# Designing an antibody Fv against the phage regulator AlpA

The target was AlpA, a phage transcriptional regulator from Burkholderiaceae, or possibly one domain of it: MANKSTPTEARLVLPQDGVSRFTQIAAFLPFSRETWRKLVRDGKAPQPIRIGDRCTVWKNADIHAWLASPNTYQVN

The starting heavy and light variable domains were: VH: QVQLQQSGTELVMPGASVKMSCKASGYTSKFSSIHWVKQRPGQGLEWIGSIRPGNGKTSHNEKFKGKATLTVDESSSTAYMQLSSLTSEDSAVYFCSRLLVFTGYFEYWGQGTSVTVSS VL: DIVLTQSPAILSVSPGERVSFSCRASQNIENYLHWYQQRTNESPRLIIKYASESVSGIPSRFSGSGSGTDFTLSINSVESEDIADYYCQQGVYYPVTFGGGTKLELK

Predicted structure:
């Protein structure tokens, strides 16, 4: 079965709605988790949502807005 | 503004290979990928595959696996596509396009490279 | 693979008329449907993204609607410069696919 390792068709895009974990976002980033954390800390990337102690996600809408202007993005 | 300049017209023999280029100038994002699209005379558009400059990762339409080889030279902002084992079915205009990796639409297009495989 | 079916194959209209282009997807693609214009001997040009979002530099007479599997591109008052082929494209699932196109021509 040529496609059994991917139960859904591989997607080109991050969904426009909902939330994603870093591992889902990382597929589209050319840099490390450490670089992402620095950008978040410095207010140069979207702020996360914490779900309990162990689950950190980002709104997909915020990620899309950031990708449109990554060098000029600022958290308000 | 991004501009994509493609290499010139190719006249080639059946069985040969051709390598064409797509050079980006102006503002470009490292969050982009380069895609290649085939259009035969009087026909629609067919996606060949894509390559990400940062890591060289490729995706291919199954129809073009083994036919098209995608590479990129980041230092010159140039992507390449090599077509192998050419037949008359490969005679077409080949477009490159660059898009942000999360978006899924083709915002910037090159002017196209015409390939004619002589019989 | 996701099949995009465009209809009709040819639209013949007079300047000033309203025209609509249809694109149907073989499975749900949400709003990840994009429209392109291609004039003779030119590269495609993006005119509508995400089914209905406007694109900078595209005249406001172009609009898009739909979601899921049924999508429509509309030109509310056709001008002679709009003579071209129009393609829909989905970019949510590999492989990327295009519709077969609709040719817009003047009567």
């Amino acid at each position: 079965m040529a496609n059994k390792s991917t139960p859904t068709e591989a997607r080109l895009v991050l969904p426009q709605d909902g939330v994603s974990r870093f591992t889902q976002i990382a597929a589209f980033l050319p840099f490390s988790r450490e670089t992402w954390r620095k950008l978040v800390r410095d207010g140069k990337a979207p702020q996360p949502i914490r779900i309990g102690d162990r689950c950190t996600v980002w709104k997909n809408a915020d990620i899309h807005a950031w990708l449109a202007s990554p060098n000029t993005y600022q958290v308000n | 503004q991004v501009q994509l300049q493609q290499s010139g017209t190719e006249l080639v023999m059946p069985g040969a290979s051709v390598k064409m280029s797509c050079k980006a100038s102006g503002y470009t994002s490292k969050f982009s990928s380069i895609h290649w699209v085939k259009q035969r005379p009087g026909q629609g558009l067919e996606w060949i595959g894509s390559i990400r400059p940062g890591n060289g990762k490729t995706s291919h339409n199954e129809k073009f696996k083994g036919k098209a080889t995608l590479t990129v030279d980041e230092s010159s902002s140039t992507a390449y596509m090599q077509l192998s084992s050419l037949t008359s079915e490969d005679s077409a205009v080949y477009f490159c396009s660059r898009l942000l990796v999360f978006t899924g639409y083709f915002e910037y297009w090159g002017q196209g490279t015409s390939v004619t495989v002589s019989s | 693979d996701i099949v995009l079916t465009q209809s009709p194959a040819i639209l013949s209209v007079s300047p000033g008329e309203r025209v609509s282009f249809s694109c149907r997807a073989s499975q749900n693609i949400e709003n990840y449907l994009h429209w392109y214009q291609q004039r003779t001997n030119e590269s495609p040009r993006l005119i509508i993204k995400y089914a209905s979002e406007s694109v900078s530099g595209i005249p406001s007479r172009f609009s898009g609607s739909g979601s899921g599997t049924d999508f429509t591109l509309s030109i509310n008052s056709v001008e002679s410069e709009d003579i071209a082929d129009y393609y829909c494209q989905q970019g949510v699932y590999y492989p990327v696919t295009f519709g077969g196109g609709t040719k817009l021509e003047l009567k």

The target site combined a loop from Glu9 to Gln16, the stretch from Ala27 to Phe31, and a helix and following loop bearing His64 and Trp66 through Asn71. Numbering is sequential along each chain. Antibody residues are marked heavy or light, and all others belong to the target.

Every structure and outcome here was computed rather than measured. Each candidate was built on the best design so far, the incumbent, and compared with it. The first incumbent had no reliable predicted binding pose.

## Light E30D

The first mutation shortened light Glu30 in CDR-L1, whose contacts were unknown without a pose. Predicted affinity was essentially unchanged. The candidate also lacked a credible pose, so the start was retained.

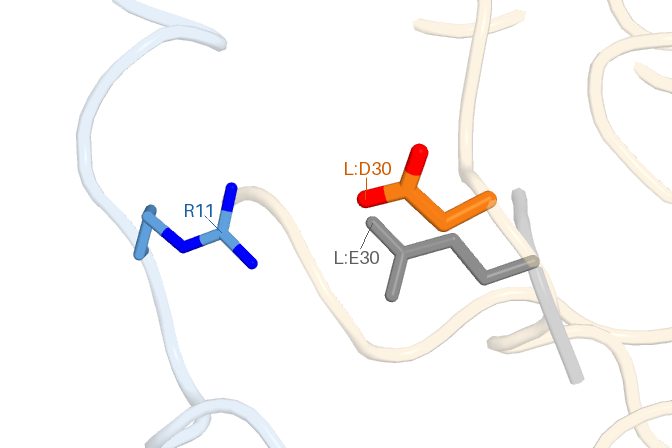
Light E30D beside target Arg11, with the old side chain gray, the new one orange and the target blue. These views use one predicted model apiece and draw its polar contacts as dashes; the description keeps to bonds found in a majority of the models.

## Heavy F102V

Heavy Phe102 in CDR-H3, likewise without assignable contacts, became valine. This candidate outperformed the start in silico and became the incumbent.

A pose emerged in which heavy Val102 formed a backbone-to-backbone hydrogen bond with Leu14 and packed against Leu14, Phe28, His64 and Leu67. The compact side chain probably fitted a largely hydrophobic pocket too tight for phenylalanine.

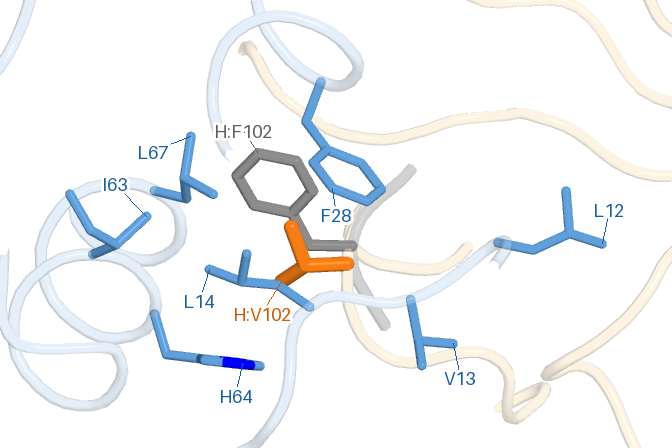
Heavy F102V among target Leu14, Phe28, His64 and Leu67.

## Heavy I34V

Heavy Ile34 in CDR-H1 made no consistent target contact. When it was trimmed to valine, predicted affinity fell, and the mutation was dropped. The valine made none either, leaving the loss unexplained.

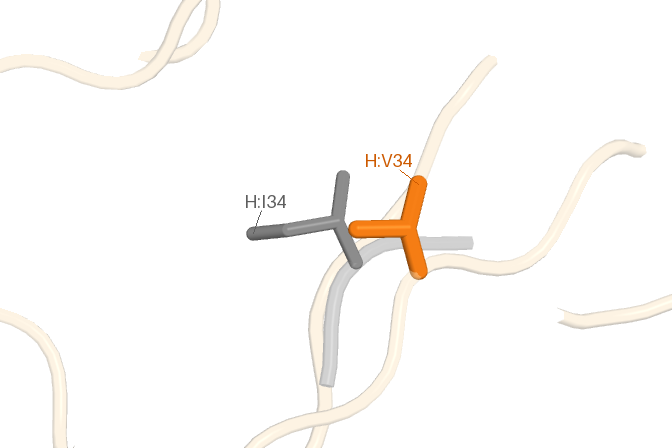
Heavy I34V, with no target residue near enough to show.

## Heavy R52S and V101A

Heavy Arg52 in CDR-H2 hydrogen-bonded to the Ala27 backbone, and heavy Val101 in CDR-H3 packed against Phe28. Shortening both produced a candidate that underperformed badly in silico and had no dependable pose. Gripping this stretch of the target probably mattered, though neither mutation could be blamed individually.

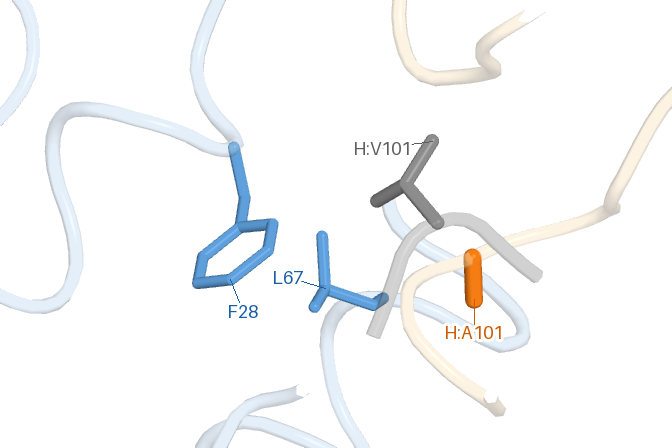
Heavy V101A near target Phe28 and Leu67.

## Heavy S32Y and F106L

Neither heavy Ser32 in CDR-H1 nor heavy Phe106 in CDR-H3 touched the target consistently. With tyrosine and leucine in their places, predicted affinity rose, and both mutations were carried forward.

The new residues also lacked steady contacts. They may have helped by shaping the loops, but their contributions could not be separated.

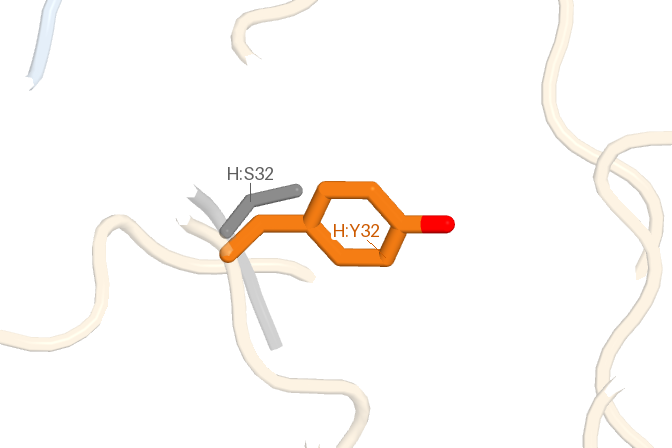
Heavy S32Y, with no target residue within drawing range.

## Heavy S29I and light V92Y

Heavy Ser29 in CDR-H1 grazed Leu67 and Pro70. Light Val92 in CDR-L3 shared a backbone hydrogen bond with Leu12 and packed on Val13. The candidate enlarging both underperformed in silico.

Light Tyr92 kept those interactions, while heavy Ile29 had no steady contact. Despite gains elsewhere, Arg11 lost its salt bridge to light Glu30 and its hydrogen bond to light Tyr93, which may have tipped the balance.

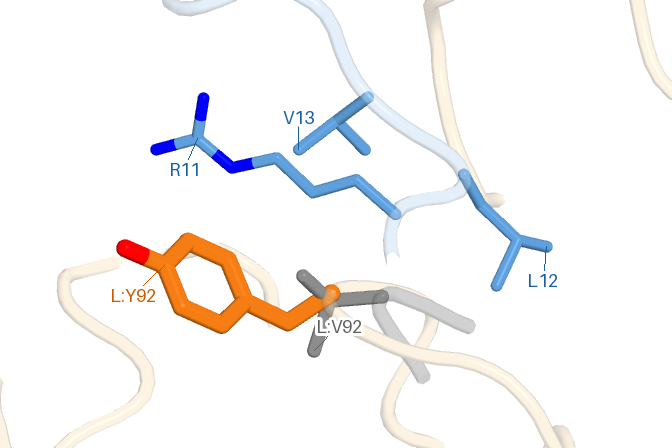
Light V92Y alongside target Arg11, Leu12 and Val13.

## Light Y32L and Y94R

Light Tyr32 in CDR-L1 packed on Val13, and light Tyr94 in CDR-L3 brushed Ala10 and Leu12. Substituting leucine and arginine left predicted affinity about level, so the incumbent stayed.

Light Leu32 only skimmed the target, and light Tyr93 lost its hydrogen bond to Arg11. New packing by light Arg94 on Leu12 and light Val92 on Arg11 may have compensated.

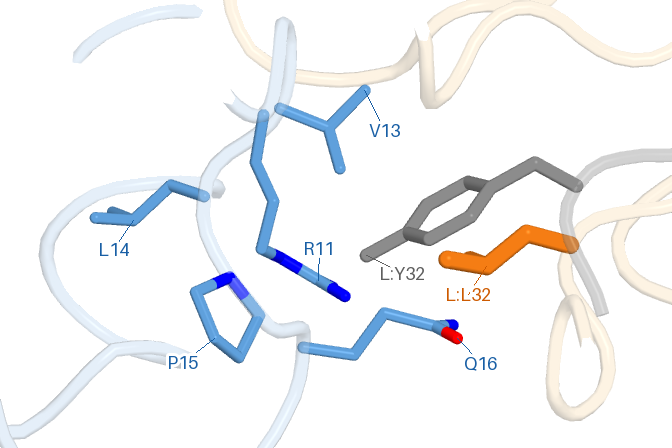
Light Y32L near target Arg11, Val13 and Gln16.

## Heavy G54H and L100N

Heavy Gly54 in CDR-H2 lay at the edge of Pro30, while heavy Leu100 in CDR-H3 packed against Leu67 and Ala68. Predicted affinity fell with histidine and asparagine at these positions.

Heavy His54 now packed on Pro30, but heavy Asn100 scarcely reached Leu67. A polar amide was plausibly a poor partner for that nonpolar patch, though it was not tested alone.

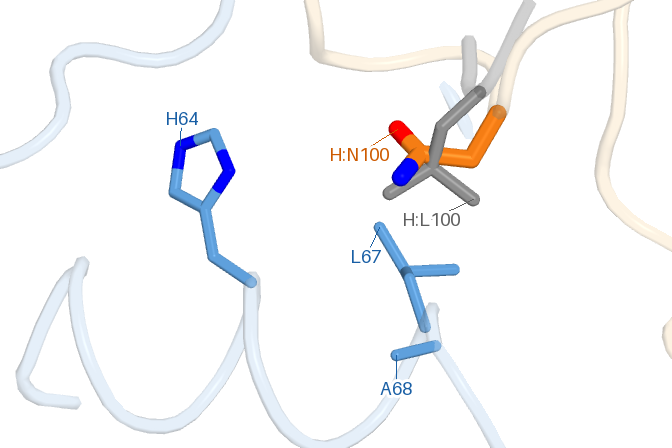
Heavy L100N facing target Leu67 and Ala68.

## Heavy V101M

Heavy Val101, which rested against Phe28, became methionine. The candidate underperformed the incumbent in silico. Methionine still packed on Phe28, so the contacts gave no clear cause; its longer, more flexible side chain may have fitted less well.

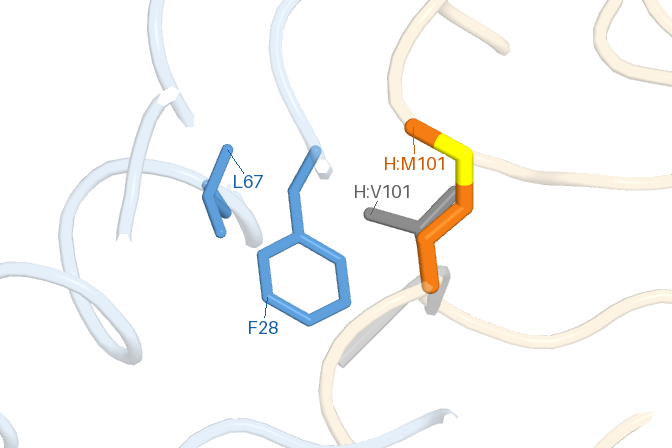
Heavy V101M beside target Phe28 and Leu67.

## Heavy T103K and light Y93N

Heavy Thr103 in CDR-H3 lightly touched Val13 and His64. Light Tyr93 in CDR-L3 packed against Arg11 and hydrogen-bonded to it. Changing them to lysine and asparagine lowered predicted affinity.

Heavy Lys103 gained packing and a hydrogen bond with His64, and light Tyr94 engaged Ala10, but light Asn93 made only glancing contacts. The light Glu30 salt bridge to Arg11 and the light Asn31 hydrogen bond to Gln16 disappeared, perhaps outweighing the gains.

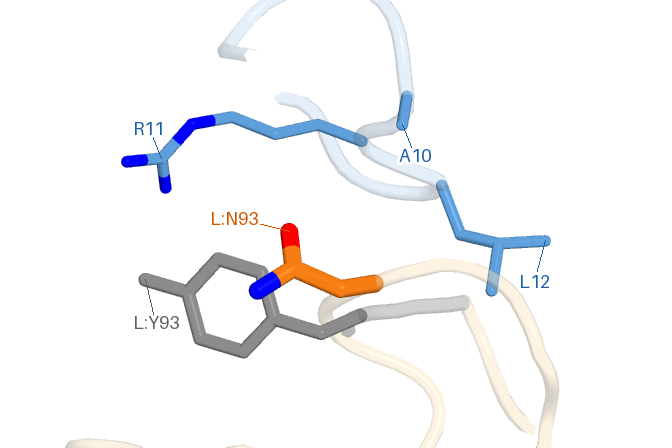
Light Y93N near target Ala10, Arg11 and Leu12.

## Light Y32D

Aspartate replaced light Tyr32, whose ring packed on Val13. In silico, this candidate underperformed. Light Asp32 hardly touched Val13, and a short, charged group probably suited that hydrophobic neighbor less than tyrosine or leucine had.

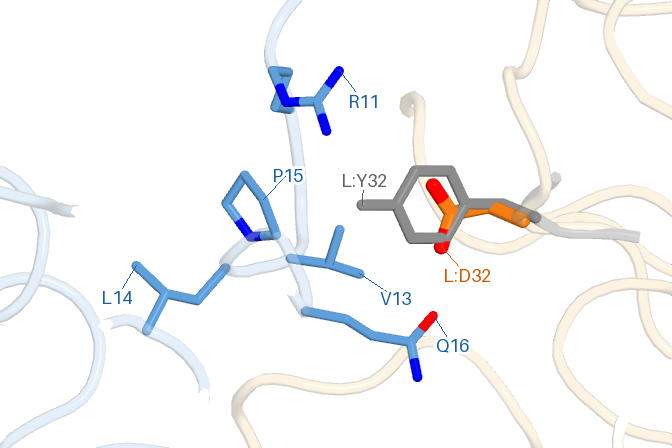
Light Y32D near target Arg11, Val13 and Gln16.

## Heavy V101M and T103K

These mutations together replaced heavy Val101, against Phe28, and heavy Thr103, bordering Val13 and His64. Predicted affinity fell sharply, whereas V101M alone had brought a more moderate drop.

Heavy Met101 kept Phe28, and heavy Lys103 hydrogen-bonded to His64. However, heavy Val102 lost its backbone bond to Leu14, and heavy Leu100 left Leu67 and Ala68. Adding lysine apparently helped unseat CDR-H3, even while it made a bond of its own.

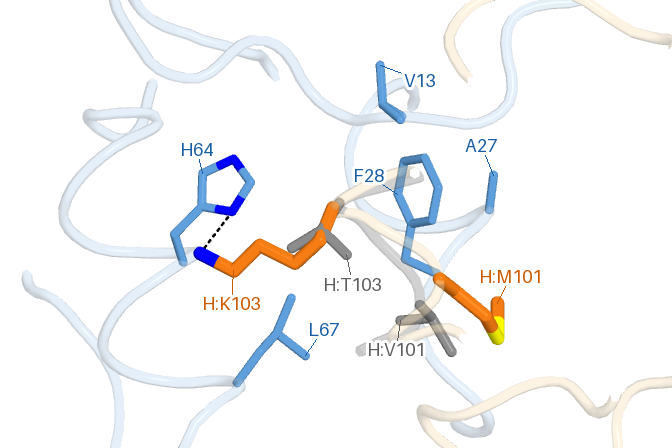
Heavy V101M and T103K with target Val13, Phe28 and His64.

## Heavy I34V and L99G

Heavy Ile34 and heavy Leu99, the latter in CDR-H3, both lacked stable target contacts. The candidate carrying valine and glycine outperformed the incumbent in silico and replaced it.

Neither new residue engaged the target. Heavy Ser29 gained packing on Pro70, while heavy Phe31 lost contact with target Phe31 and light Asn31 lost its bond to Gln16. Because I34V alone had hurt an earlier incumbent, its effect may have depended on context, with glycine perhaps letting the loops resettle.

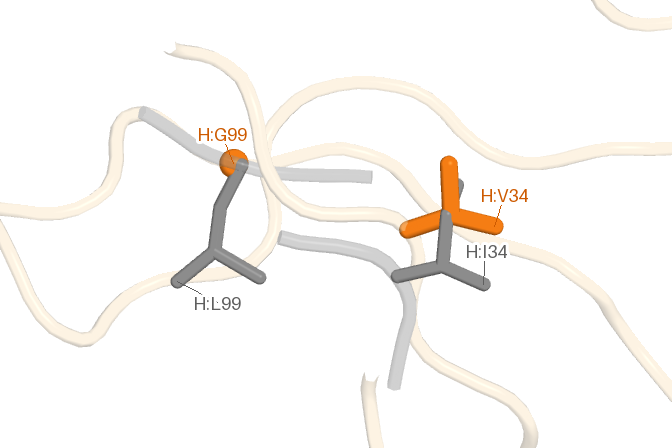
Heavy I34V and L99G, with no target residue close enough to appear.

## Heavy F31L and Y32A

In CDR-H1, heavy Phe31 packed against Pro30, Trp66, Leu67 and Pro70, while heavy Tyr32 just reached Ala68. Shrinking both sent predicted affinity down steeply.

Heavy Leu31 kept the other partners but lost Pro70, as did heavy Ser29, and heavy Ala32 had no steady contact. Aromatic rings pack well against proline and tryptophan, so the phenylalanine was a plausible loss, but the tyrosine could also have mattered.

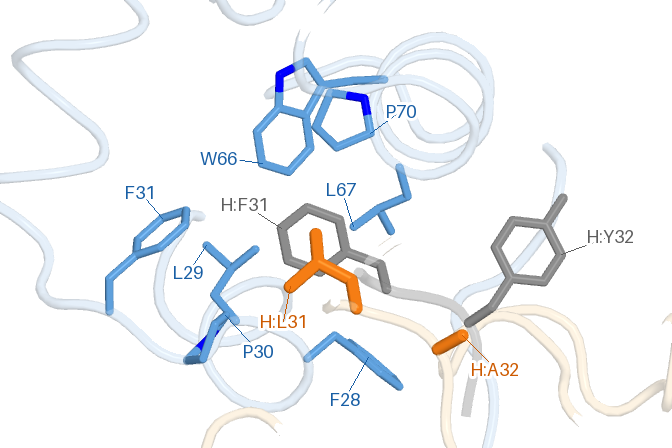
Heavy F31L and Y32A near target Pro30, Trp66, Leu67 and Pro70.

## Heavy V102A and G104A

Heavy Val102 occupied the pocket and bonded to the Leu14 backbone, while heavy Gly104 in CDR-H3 grazed Val13. The double alanine candidate underperformed in silico.

Heavy Ala102 preserved the backbone bond but packed only on Phe28, and heavy Leu100 lost Leu67. Heavy Ala104 still just grazed Val13. An underfilled pocket was the likeliest cause, although G104A could not be excluded.

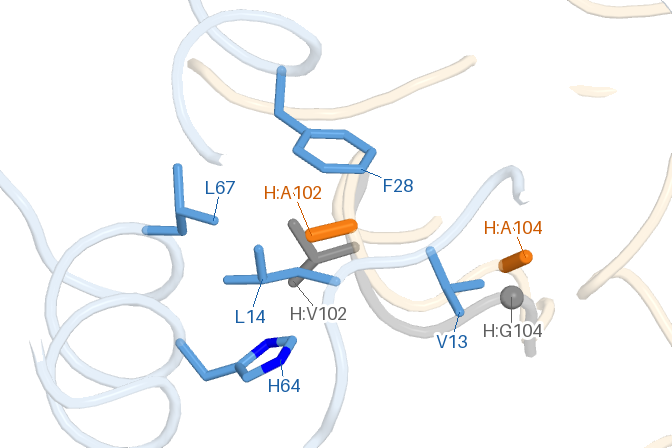
Heavy V102A and G104A among target Val13, Leu14, Phe28, His64 and Leu67.

## Light Y93N

Light Tyr93, now packing on Glu9 and Arg11 and hydrogen-bonding to the latter, was mutated by itself. Predicted affinity held steady, and the incumbent remained.

Light Asn93 kept only Glu9, but hydrogen bonds from light Asn31 to Gln16 and light Tyr94 to Ala10 may have offset the loss. This cast suspicion on heavy T103K in their earlier pairing, although the incumbent had since changed.

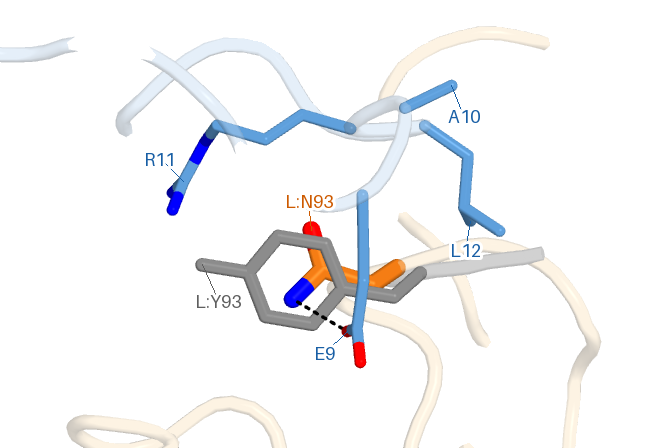
Light Y93N beside target Glu9 and Arg11.

## Heavy V102L

Leucine replaced heavy Val102, which sat among Leu14, Phe28, His64 and Leu67. The candidate underperformed by a wide margin in silico.

Heavy Leu102 kept the backbone bond and most of the packing but lost His64, and heavy Ser29 lost Pro70. As with phenylalanine, the pocket seemed to accommodate extra bulk poorly.

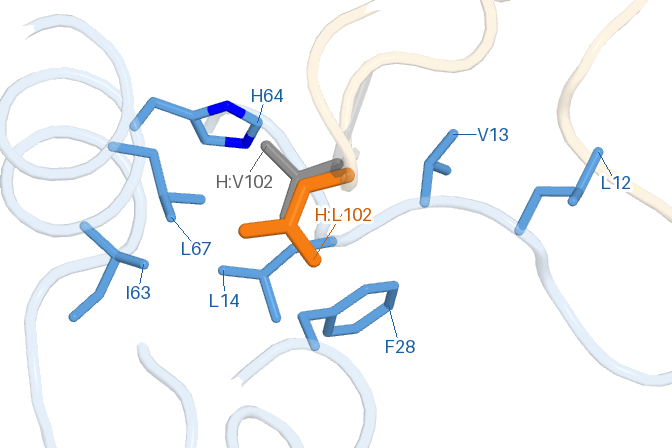
Heavy V102L among target Leu14, Phe28, His64 and Leu67.

## Heavy V102I and T103L

Heavy Val102 in the pocket became isoleucine, and heavy Thr103, skirting Val13 and His64, became leucine. Predicted affinity plunged, and no trustworthy pose remained. Crowding would fit the other results at both positions, but either mutation could have been responsible.

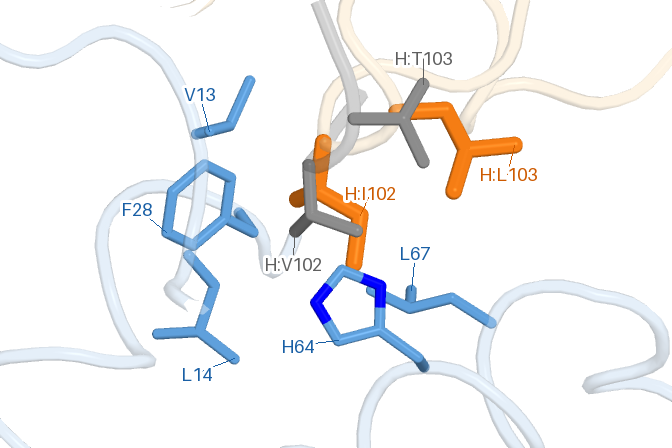
Heavy V102I and T103L with target Val13, Leu14, Phe28, His64 and Leu67.

## The resulting design

The overall best carried heavy S32Y, I34V, L99G, F102V and F106L, with the light chain unchanged. It far outperformed the start in silico, although its modelled interface was only moderately confident.

Its sequence was: VH: QVQLQQSGTELVMPGASVKMSCKASGYTSKFYSVHWVKQRPGQGLEWIGSIRPGNGKTSHNEKFKGKATLTVDESSSTAYMQLSSLTSEDSAVYFCSRGLVVTGYLEYWGQGTSVTVSS VL: DIVLTQSPAILSVSPGERVSFSCRASQNIENYLHWYQQRTNESPRLIIKYASESVSGIPSRFSGSGSGTDFTLSINSVESEDIADYYCQQGVYYPVTFGGGTKLELK

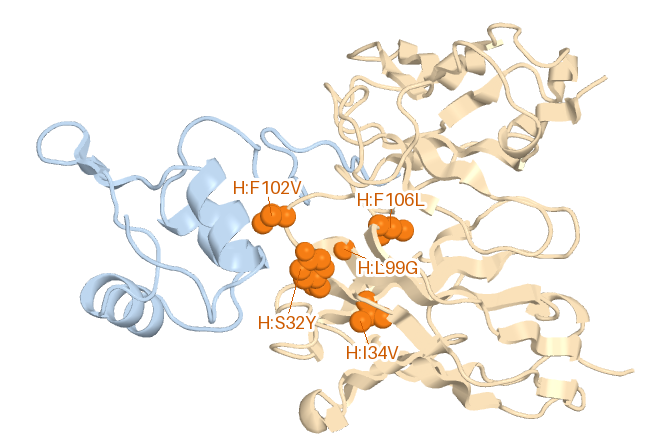
The final complex, with the target pale blue, the binder pale orange and the mutated side chains as orange spheres.

## What the predictions favored against AlpA

The predictions favored valine at heavy 102, bonded to the Leu14 backbone and enclosed by Leu14, Phe28, His64 and Leu67. Around it, they favored leucine at heavy 100 against Leu67 and Ala68, valine at heavy 101 against Phe28, and a small residue at heavy 103. Aromatic heavy Phe31 covered Pro30, Trp66, Leu67 and Pro70, while heavy Arg52 and Ser29 hydrogen-bonded to the backbones of Ala27 and Leu67, respectively.

The light chain held the target's early loop. Acidic light Glu30 paired with Arg11, light Val92 bonded to the Leu12 backbone, light Tyr32 and Val92 covered Val13, and light Tyr50 and Glu53 engaged Gln16. Light Tyr93 proved replaceable by asparagine, and mutations away from the interface could still matter.

The predictions argued against larger or smaller side chains at heavy 102, long ones at heavy 101 and 103, and aspartate at light 32. On the weaker evidence of paired mutations, they also disfavored a polar heavy 100, shrinking heavy 31 and 32 or heavy 52 and 101, and disturbing the Arg11 salt bridge.